Scientist: The starting design is a 94-residue minibinder against the protein component of ribonuclease P from Micrococcaceae. How does it sit on the target?

Target: MLPKSQRLRLAQDLTATVRSGVRSGRRNVVLYARLRNDDVQGDRFGFIVSKAVGNAVHRNLTKRRMREISRILRTEDGNIDYVLRALPGAAELPWTELNRQIIGAHQSVLRKVQDSRA

Starting design: QRLRRLYRVVMVEGGFLLKVVRRGRLVAYEMPPPSKGPSPPKKVAEFDTSSREGYERARRYLLSLIRRYRRRSPEAYRLFREVLRILEEMYREQ

Predicted structure:
């Protein structure tokens, strides 16, 4: 199950990424990123979709869309944990706008991670 | 690791995403048009740029994108040229 090695699964890893990571926000999403200090290779993505985004159908769709985009963004030899948080309005976005917001936020956090390292 | 070598380009007009991968790959995705259903970005091209043949095909592909977008989008034109420069540099350094 190769996709599971790419996911943040433990609540403590999600919390650490949100609490201690760099962040970049857009109108309908926030992306957090944290550089890992372990020997496991590969970027990992976790997702937060609160009830404020909508009903269960809307939340599940939003999470699925964010997961698809994350598969494109991750690198196999990276070591960054990411958390994508959906904000109100995310479920109503066209694919192109959701992608633009997430990709823009991703570029921003990569720059911030690079600036915070030696 | 040099994170900037993982390069991505998003085209507002056409919804294009290019991914230059550190291990000698160029992958291109098209965003689906706005539509009724959810559709993920679709891979439309992939090149193994660690080989001479694959690198030359990737370079030709990027040149075709540069030509197509030269008058349509100055931003896309510059980004595709930047991706081409990065690809050429990575190929020289391997």
């Amino acid at each position: 199950m190769l996709p599971k090695s790419q996911r943040l699964r433990l609540a403590q890893d999600l919390t650490a990424t949100v609490r201690s990571g760099v962040r970049s926000g857009r109108r309908n999403v926030v992306l957090y990123a944290r550089l890992r200090n372990d020997d496991v290779q590969g970027d990992r993505f976790g997702f937060i979709v609160s009830k404020a985004v909508g009903n269960a159908v809307h939340r599940n769709l939003t999470k699925r869309r964010m997961r698809e985009i994350s598969r494109i963004l991750r690198t196999e030899d990276g070591n960054i944990d990411y958390v994508l948080r959906a904000l109100p309005g995310a479920a109503e976005l066209p694919w192109t706008e959701l992608n633009r917001q997430i990709i823009g936020a991703h570029q921003s956090v990569l720059r911030k991670v690079q600036d915070s390292r030696a | 690791q040099r994170l900037r070598r993982l390069y991505r380009v998003v085209m507002v007009e056409g919804g294009f995403l290019l991914k230059v991968v550190r291990r000698g790959r160029l992958v291109a995705y098209e965003m689906p048009p706005p539509s009724k259903g959810p559709s993920p970005p679709k891979k439309v091209a992939e090149f193994d740029t660690s080989s001479r043949e694959g690198y030359e095909r990737a370079r030709r592909y990027l040149l075709s994108l540069i030509r197509r977008y030269r008058r349509r989008s100055p931003e896309a034109y510059r980004l595709f040229r930047e991706v081409l420069r990065i690809l050429e540099e990575m190929y020289r350094e391997q």

Colleague: It has no reliably predicted placement, so its contacts are unknown. All structures and outcomes here are computed, and none has been tested experimentally.

Scientist: With that as the template, what does Y29T do in the binder's third strand?

Colleague: It is predicted to diminish binding. Threonine branches in a way that suits strands, but offers far less surface than tyrosine's ring. Neither version docks reliably, so contacts cannot explain the loss.

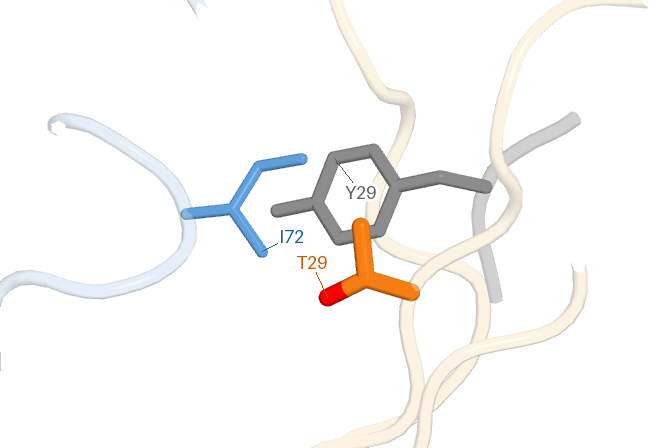
Y29T near target I72, with the old side chain gray, the new one orange and the target blue, as in all close-ups. These views use one predicted model apiece and draw its polar contacts as dashes; the description keeps to bonds found in a majority of the models.

Scientist: And R4N in a loop, with R8S in the first strand?

Colleague: Predicted binding stays about level. Both substitutions remove a positive charge. N4 grazes target L110 and R111, while S8 finds no lasting partner.

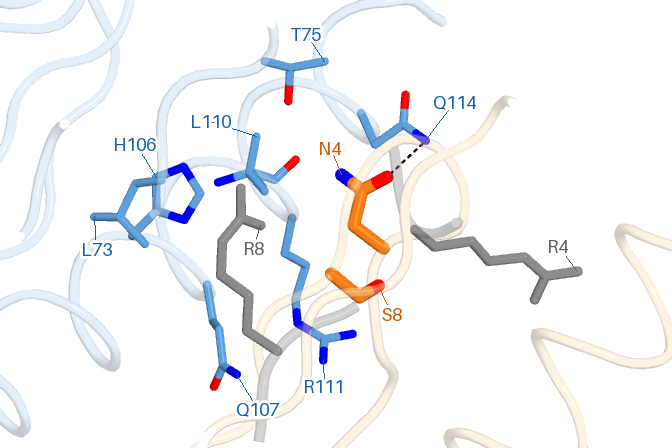
R4N and R8S, with target H106, Q107, L110 and R111.

Scientist: What about V12D, also in the first strand?

Colleague: That is predicted to diminish binding. Aspartate is charged and generally suits strands less well than valine, which may matter, but the placement remains too uncertain to say.

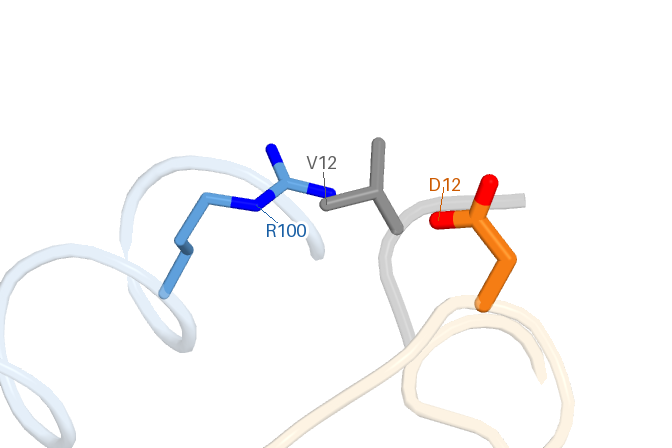
V12D beside target R100.

Scientist: How does V10W fare, on the same strand?

Colleague: It makes little difference to predicted binding. The large indole adds hydrophobic surface without settling the binder anywhere.

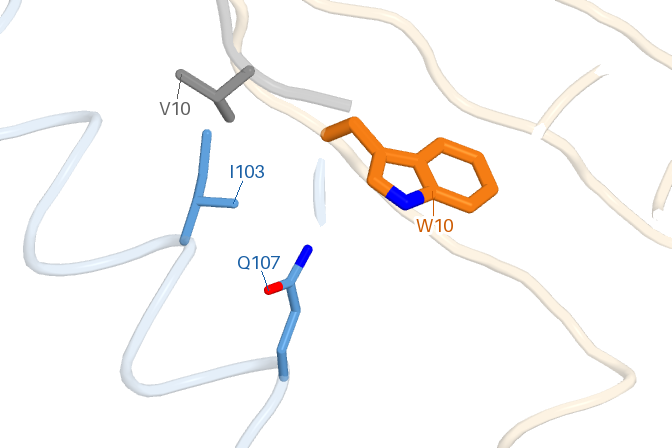
V10W with target I103 and Q107.

Scientist: What happens with S39I, in a loop?

Colleague: Binding is predicted to hold roughly steady. The backbone of I39 hydrogen-bonds to target W95, an interaction that needs no particular side chain.

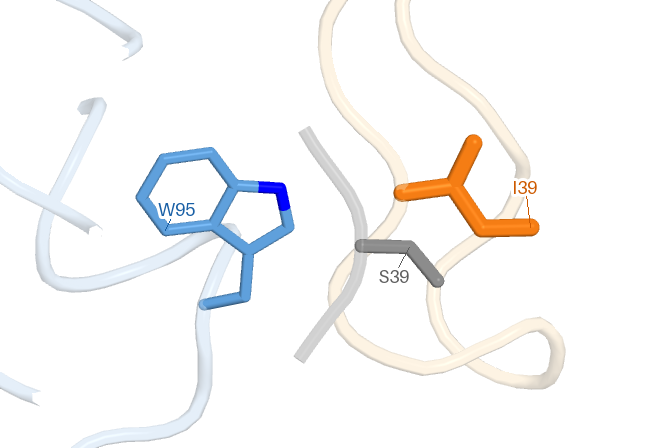
S39I next to target W95.

Scientist: And the loop substitutions L3K and S39P together?

Colleague: They leave predicted binding much as it is. One adds charge and the other stiffens the backbone, but the docking stays unresolved.

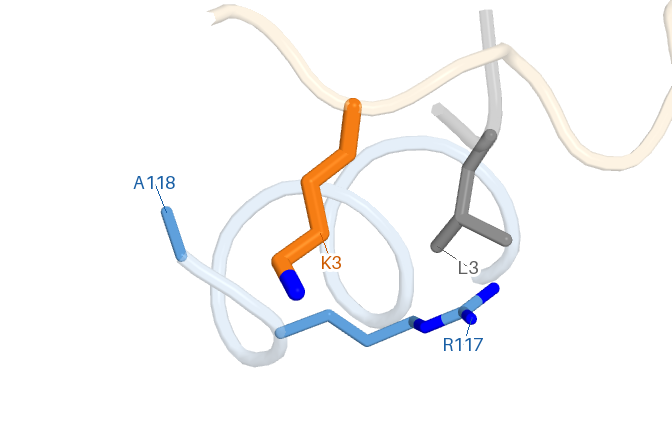
L3K near target R117 and A118, with the old binder overlaid on the new pose.

Scientist: What of R8G with Y29F, both in strands?

Colleague: No real change in binding is predicted, and there is still no dependable pose. Phenylalanine keeps the ring that threonine lacks, hinting that the ring matters more than the hydroxyl, though R8G clouds the comparison.

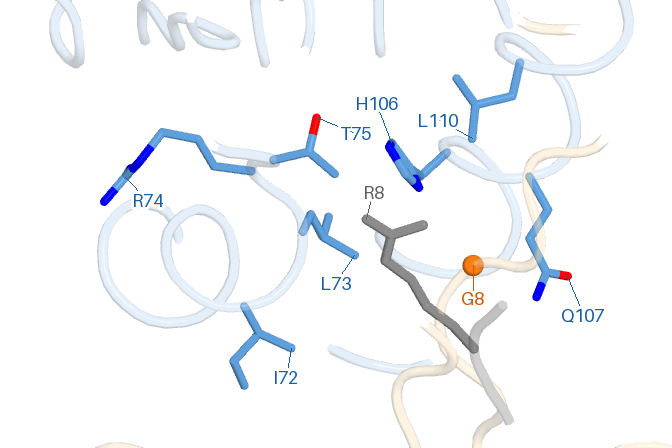
R8G with target L73, H106, Q107 and L110.

Scientist: What does L17I do in the second strand?

Colleague: It is predicted to boost binding, and this variant becomes the template. The binder now has a defined placement, with I17 nestled against I72 and I103 on the target's helices. Isoleucine is as hydrophobic as leucine but branches closer to the backbone, which may steady the strand and fit this nonpolar patch better.

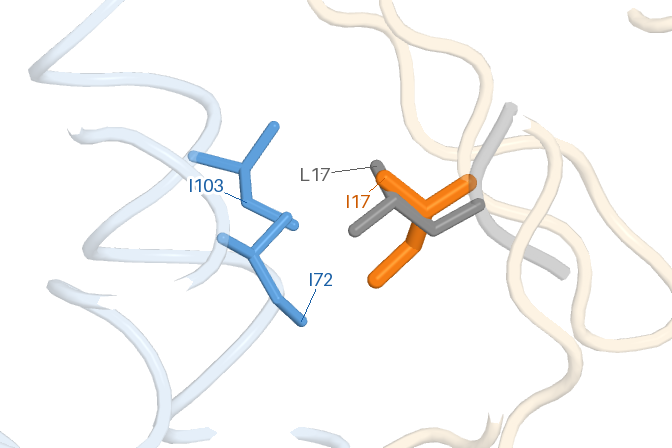
L17I with target I72 and I103.

Scientist: On that template, how does L3W do?

Colleague: Predicted binding hardly moves. Leucine and tryptophan both merely brush target Q114, so the extra bulk seems to go unused. Elsewhere, binder P32 comes to rest on target W95, to no evident benefit.

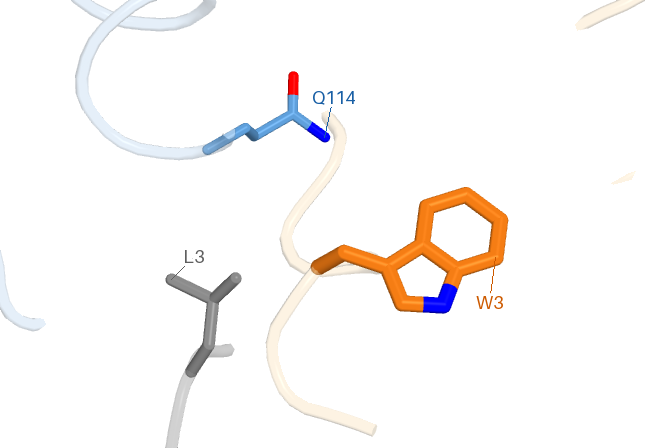
L3W beside target Q114, with the old binder overlaid on the new pose.

Scientist: And L6F in a loop, with M11K in the first strand?

Colleague: The pair is predicted to diminish binding, and the placement becomes uncertain. In the template, L6 only skims target L110 and Q114, while M11 lies against target N99, R100 and I103. Lysine's positive charge may be unwelcome beside R100, but L6F could contribute too.

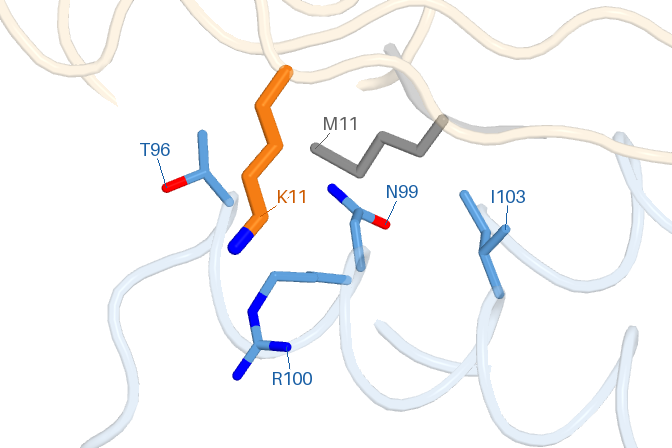
M11K with target T96, N99, R100 and I103, the variant overlaid on the earlier pose.

Scientist: What about M11I with the loop substitution P38R?

Colleague: Together they are predicted to diminish binding, leaving no trustworthy pose. Isoleucine lacks methionine's flexible reach toward target N99 and R100. Binder P38 rests against target R65, so arginine there could bring like charges together. Either might be responsible.

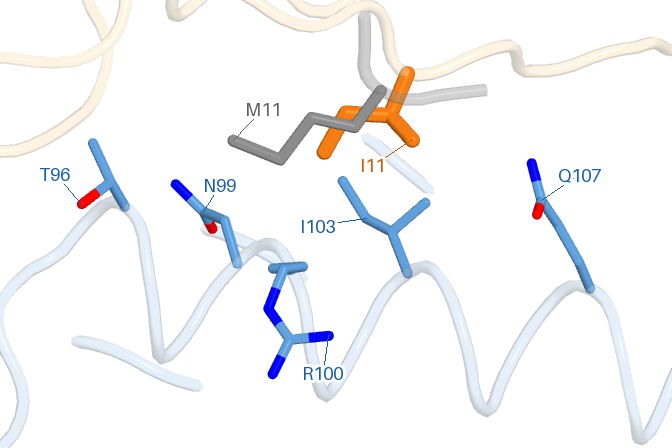
M11I among target T96, N99, R100 and I103.

Scientist: How about Y29A with P32G?

Colleague: This variant is predicted to diminish binding sharply, and the docking loses definition. Alanine removes the ring that covers target I72, while glycine loosens a loop where proline just reaches target W95. Together with Y29T, this suggests position 29 needs a large side chain, though P32G may share the blame.

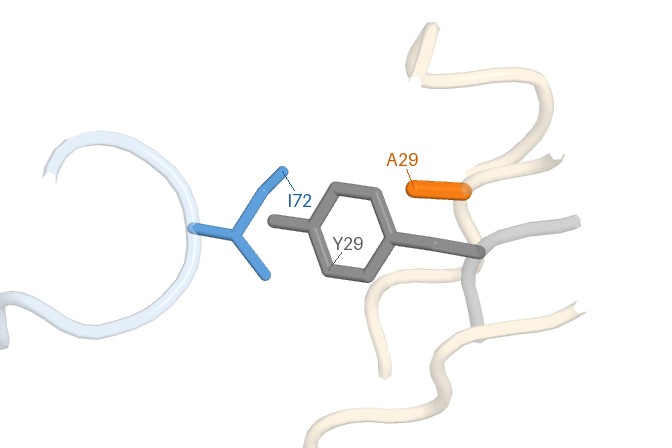
Y29A near target I72.

Scientist: And Y7P in the first strand, with I17L?

Colleague: Those are predicted to diminish binding, with no reliable placement left. In the template, Y7 leans on target H106 and L110. Proline removes that ring and a backbone hydrogen-bond donor, while I17L undoes the earlier gain against target I72 and I103. Their effects cannot be separated.

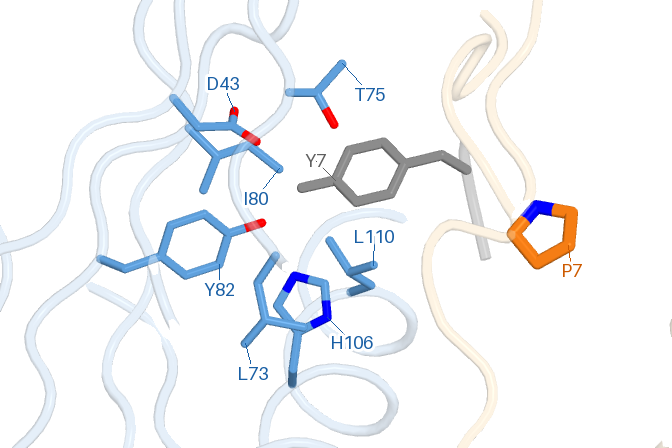
Y7P with target L73, T75, H106 and L110.

Scientist: What comes of Y7Q with S39W?

Colleague: The combination is predicted to boost binding, and both carry into the template. Q7 keeps tyrosine's contacts with target H106 and L110 and adds a hydrogen bond to the backbone of target L73. W39, like the serine, only brushes target W95. The glutamine's amide is therefore the likelier cause, though this variant does not isolate it.

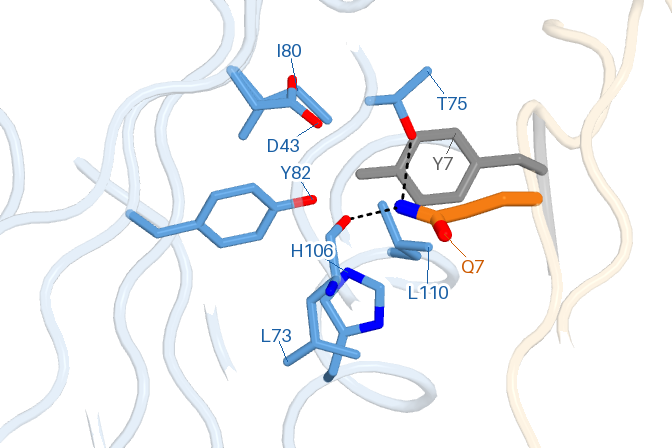
Y7Q with target L73, T75, H106 and L110.

Scientist: What does Q7N do at that position?

Colleague: It is predicted to diminish binding greatly. N7 touches and hydrogen-bonds to target T75, giving up the L73 backbone bond and the contacts with H106 and L110. Binder L6 now meets target L110, and binder R22 bonds to the backbone of target D77, but these do not compensate. Asparagine has the same amide on a chain one carbon shorter, so reach seems to matter.

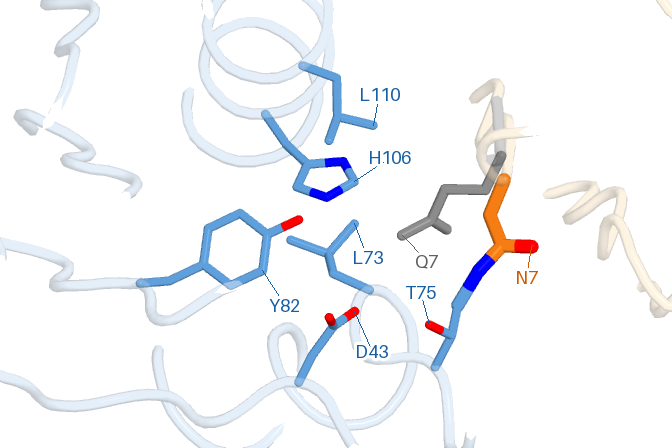
Q7N with target L73, T75, H106 and L110.

Scientist: And L3F with V10P?

Colleague: They are predicted to diminish binding severely, and the pose becomes unreliable. The template's L3 sits against target V113 and Q114, whereas V10 has no consistent target partner. Since tryptophan is tolerated at position 3 on an earlier template, I suspect proline distorts the first strand, but the pair leaves that open.

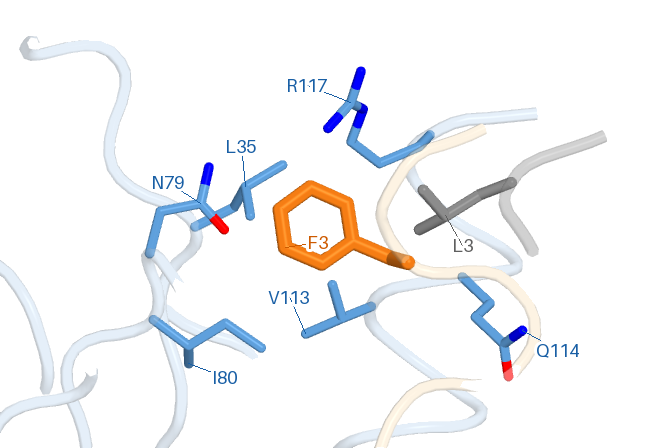
L3F near target V113, Q114 and R117, the variant overlaid on the earlier pose.

Scientist: How does V9Y in the first strand fare with R23V in a loop?

Colleague: That variant is predicted to diminish binding by a wide margin. V9 fits against target L73 and I103, but Y9 only grazes Q107, and V23 loses arginine's faint contact with target D77. The binder shifts: its V10 takes over L73 and I103, and its R8 forms a salt bridge with target D43. Meanwhile, binder Q7 loses its backbone bond to L73, and binder M11 leaves R100 and I103. Tyrosine may be too large for valine's place, although R23V is not ruled out.

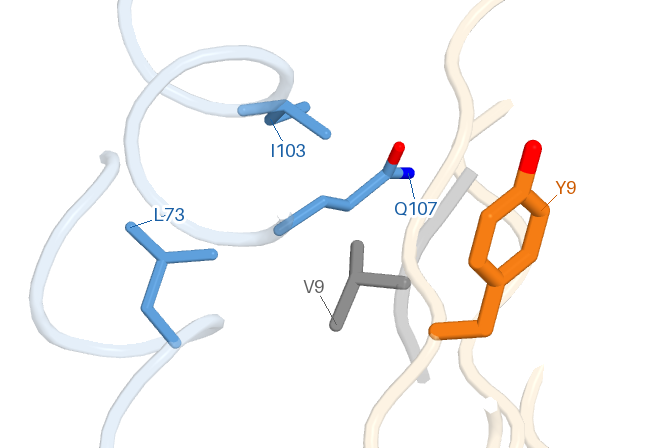
V9Y with target L73, I103 and Q107.

Scientist: What about P38D by itself?

Colleague: This substitution is predicted to boost binding, and it joins the template. Proline rests against target R65, whereas D38 lies against target P94 and hydrogen-bonds to the backbone of W95. A carboxylate suits the exposed backbone NH groups at the start of a helix, which plausibly explains the gain.

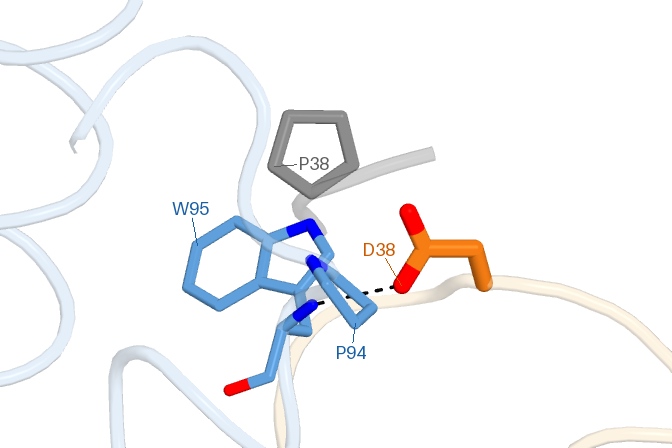
D38 from P38D beside target P94 and W95, with the old binder overlaid on the new pose.

Scientist: And M11Q with W39S?

Colleague: These are predicted to boost binding, and both are kept. Methionine lies against target T96, N99, R100 and I103. Glutamine stays against N99 and R100, and hydrogen-bonds to N99 and to the backbones of T96 and R100. Its long, neutral, polar side chain seems to suit this spot in a way lysine and isoleucine may not. Position 39 still only skims target W95, so Q11 probably matters more, though the substitutions come together.

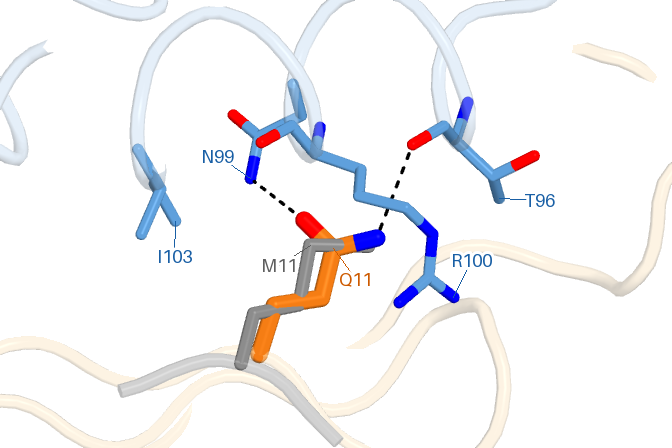
M11Q among target T96, N99, R100 and I103.

Scientist: Which design is best overall?

Colleague: That last variant, which carries Y7Q, M11Q, L17I and P38D, with position 39 back to serine. Its predicted binding is far better than the starting design's, and its interface is modelled with confidence.

Final design: QRLRRLQRVVQVEGGFILKVVRRGRLVAYEMPPPSKGDSPPKKVAEFDTSSREGYERARRYLLSLIRRYRRRSPEAYRLFREVLRILEEMYREQ

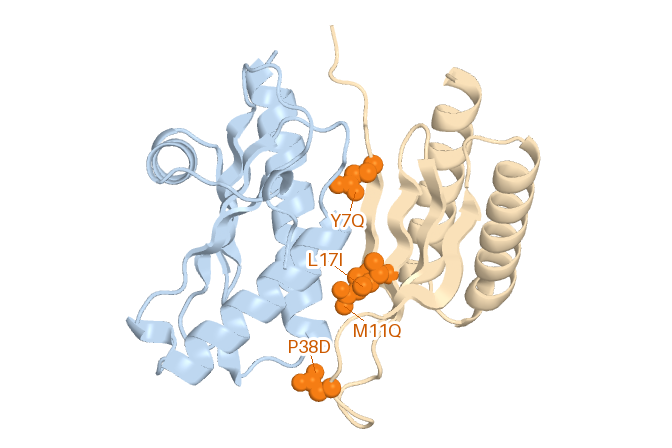
The final complex, with the target pale blue, the binder pale orange and side chains that differ from the start as orange spheres.

Scientist: So what does this target want from a binder?

Colleague: The predictions favor a snug hydrophobic center on target I72, L73 and I103. That means compact, branched side chains at binder V9 and I17, and an aromatic ring at position 29 over I72.

Around it, they favor polar side chains of the right length. Binder Q7 reaches the backbone of target L73, Q11 engages target T96, N99 and R100, and D38 meets the backbone of target W95. Binder R8 also bonds to target Q107, and K19 to the backbones of target I72 and R74. Binder M31, P34, P40 and P41 cover the area around target P94 and W95, while L3 lies against target Q114 and R117. Position 39 appears tolerant.

The predictions argue against shortening Q7, shrinking Y29 or putting aspartate at 12. Less certainly, since the evidence comes from pairs, they disfavor proline in the first strand, bulk at 9, lysine or isoleucine at 11, and arginine at 38.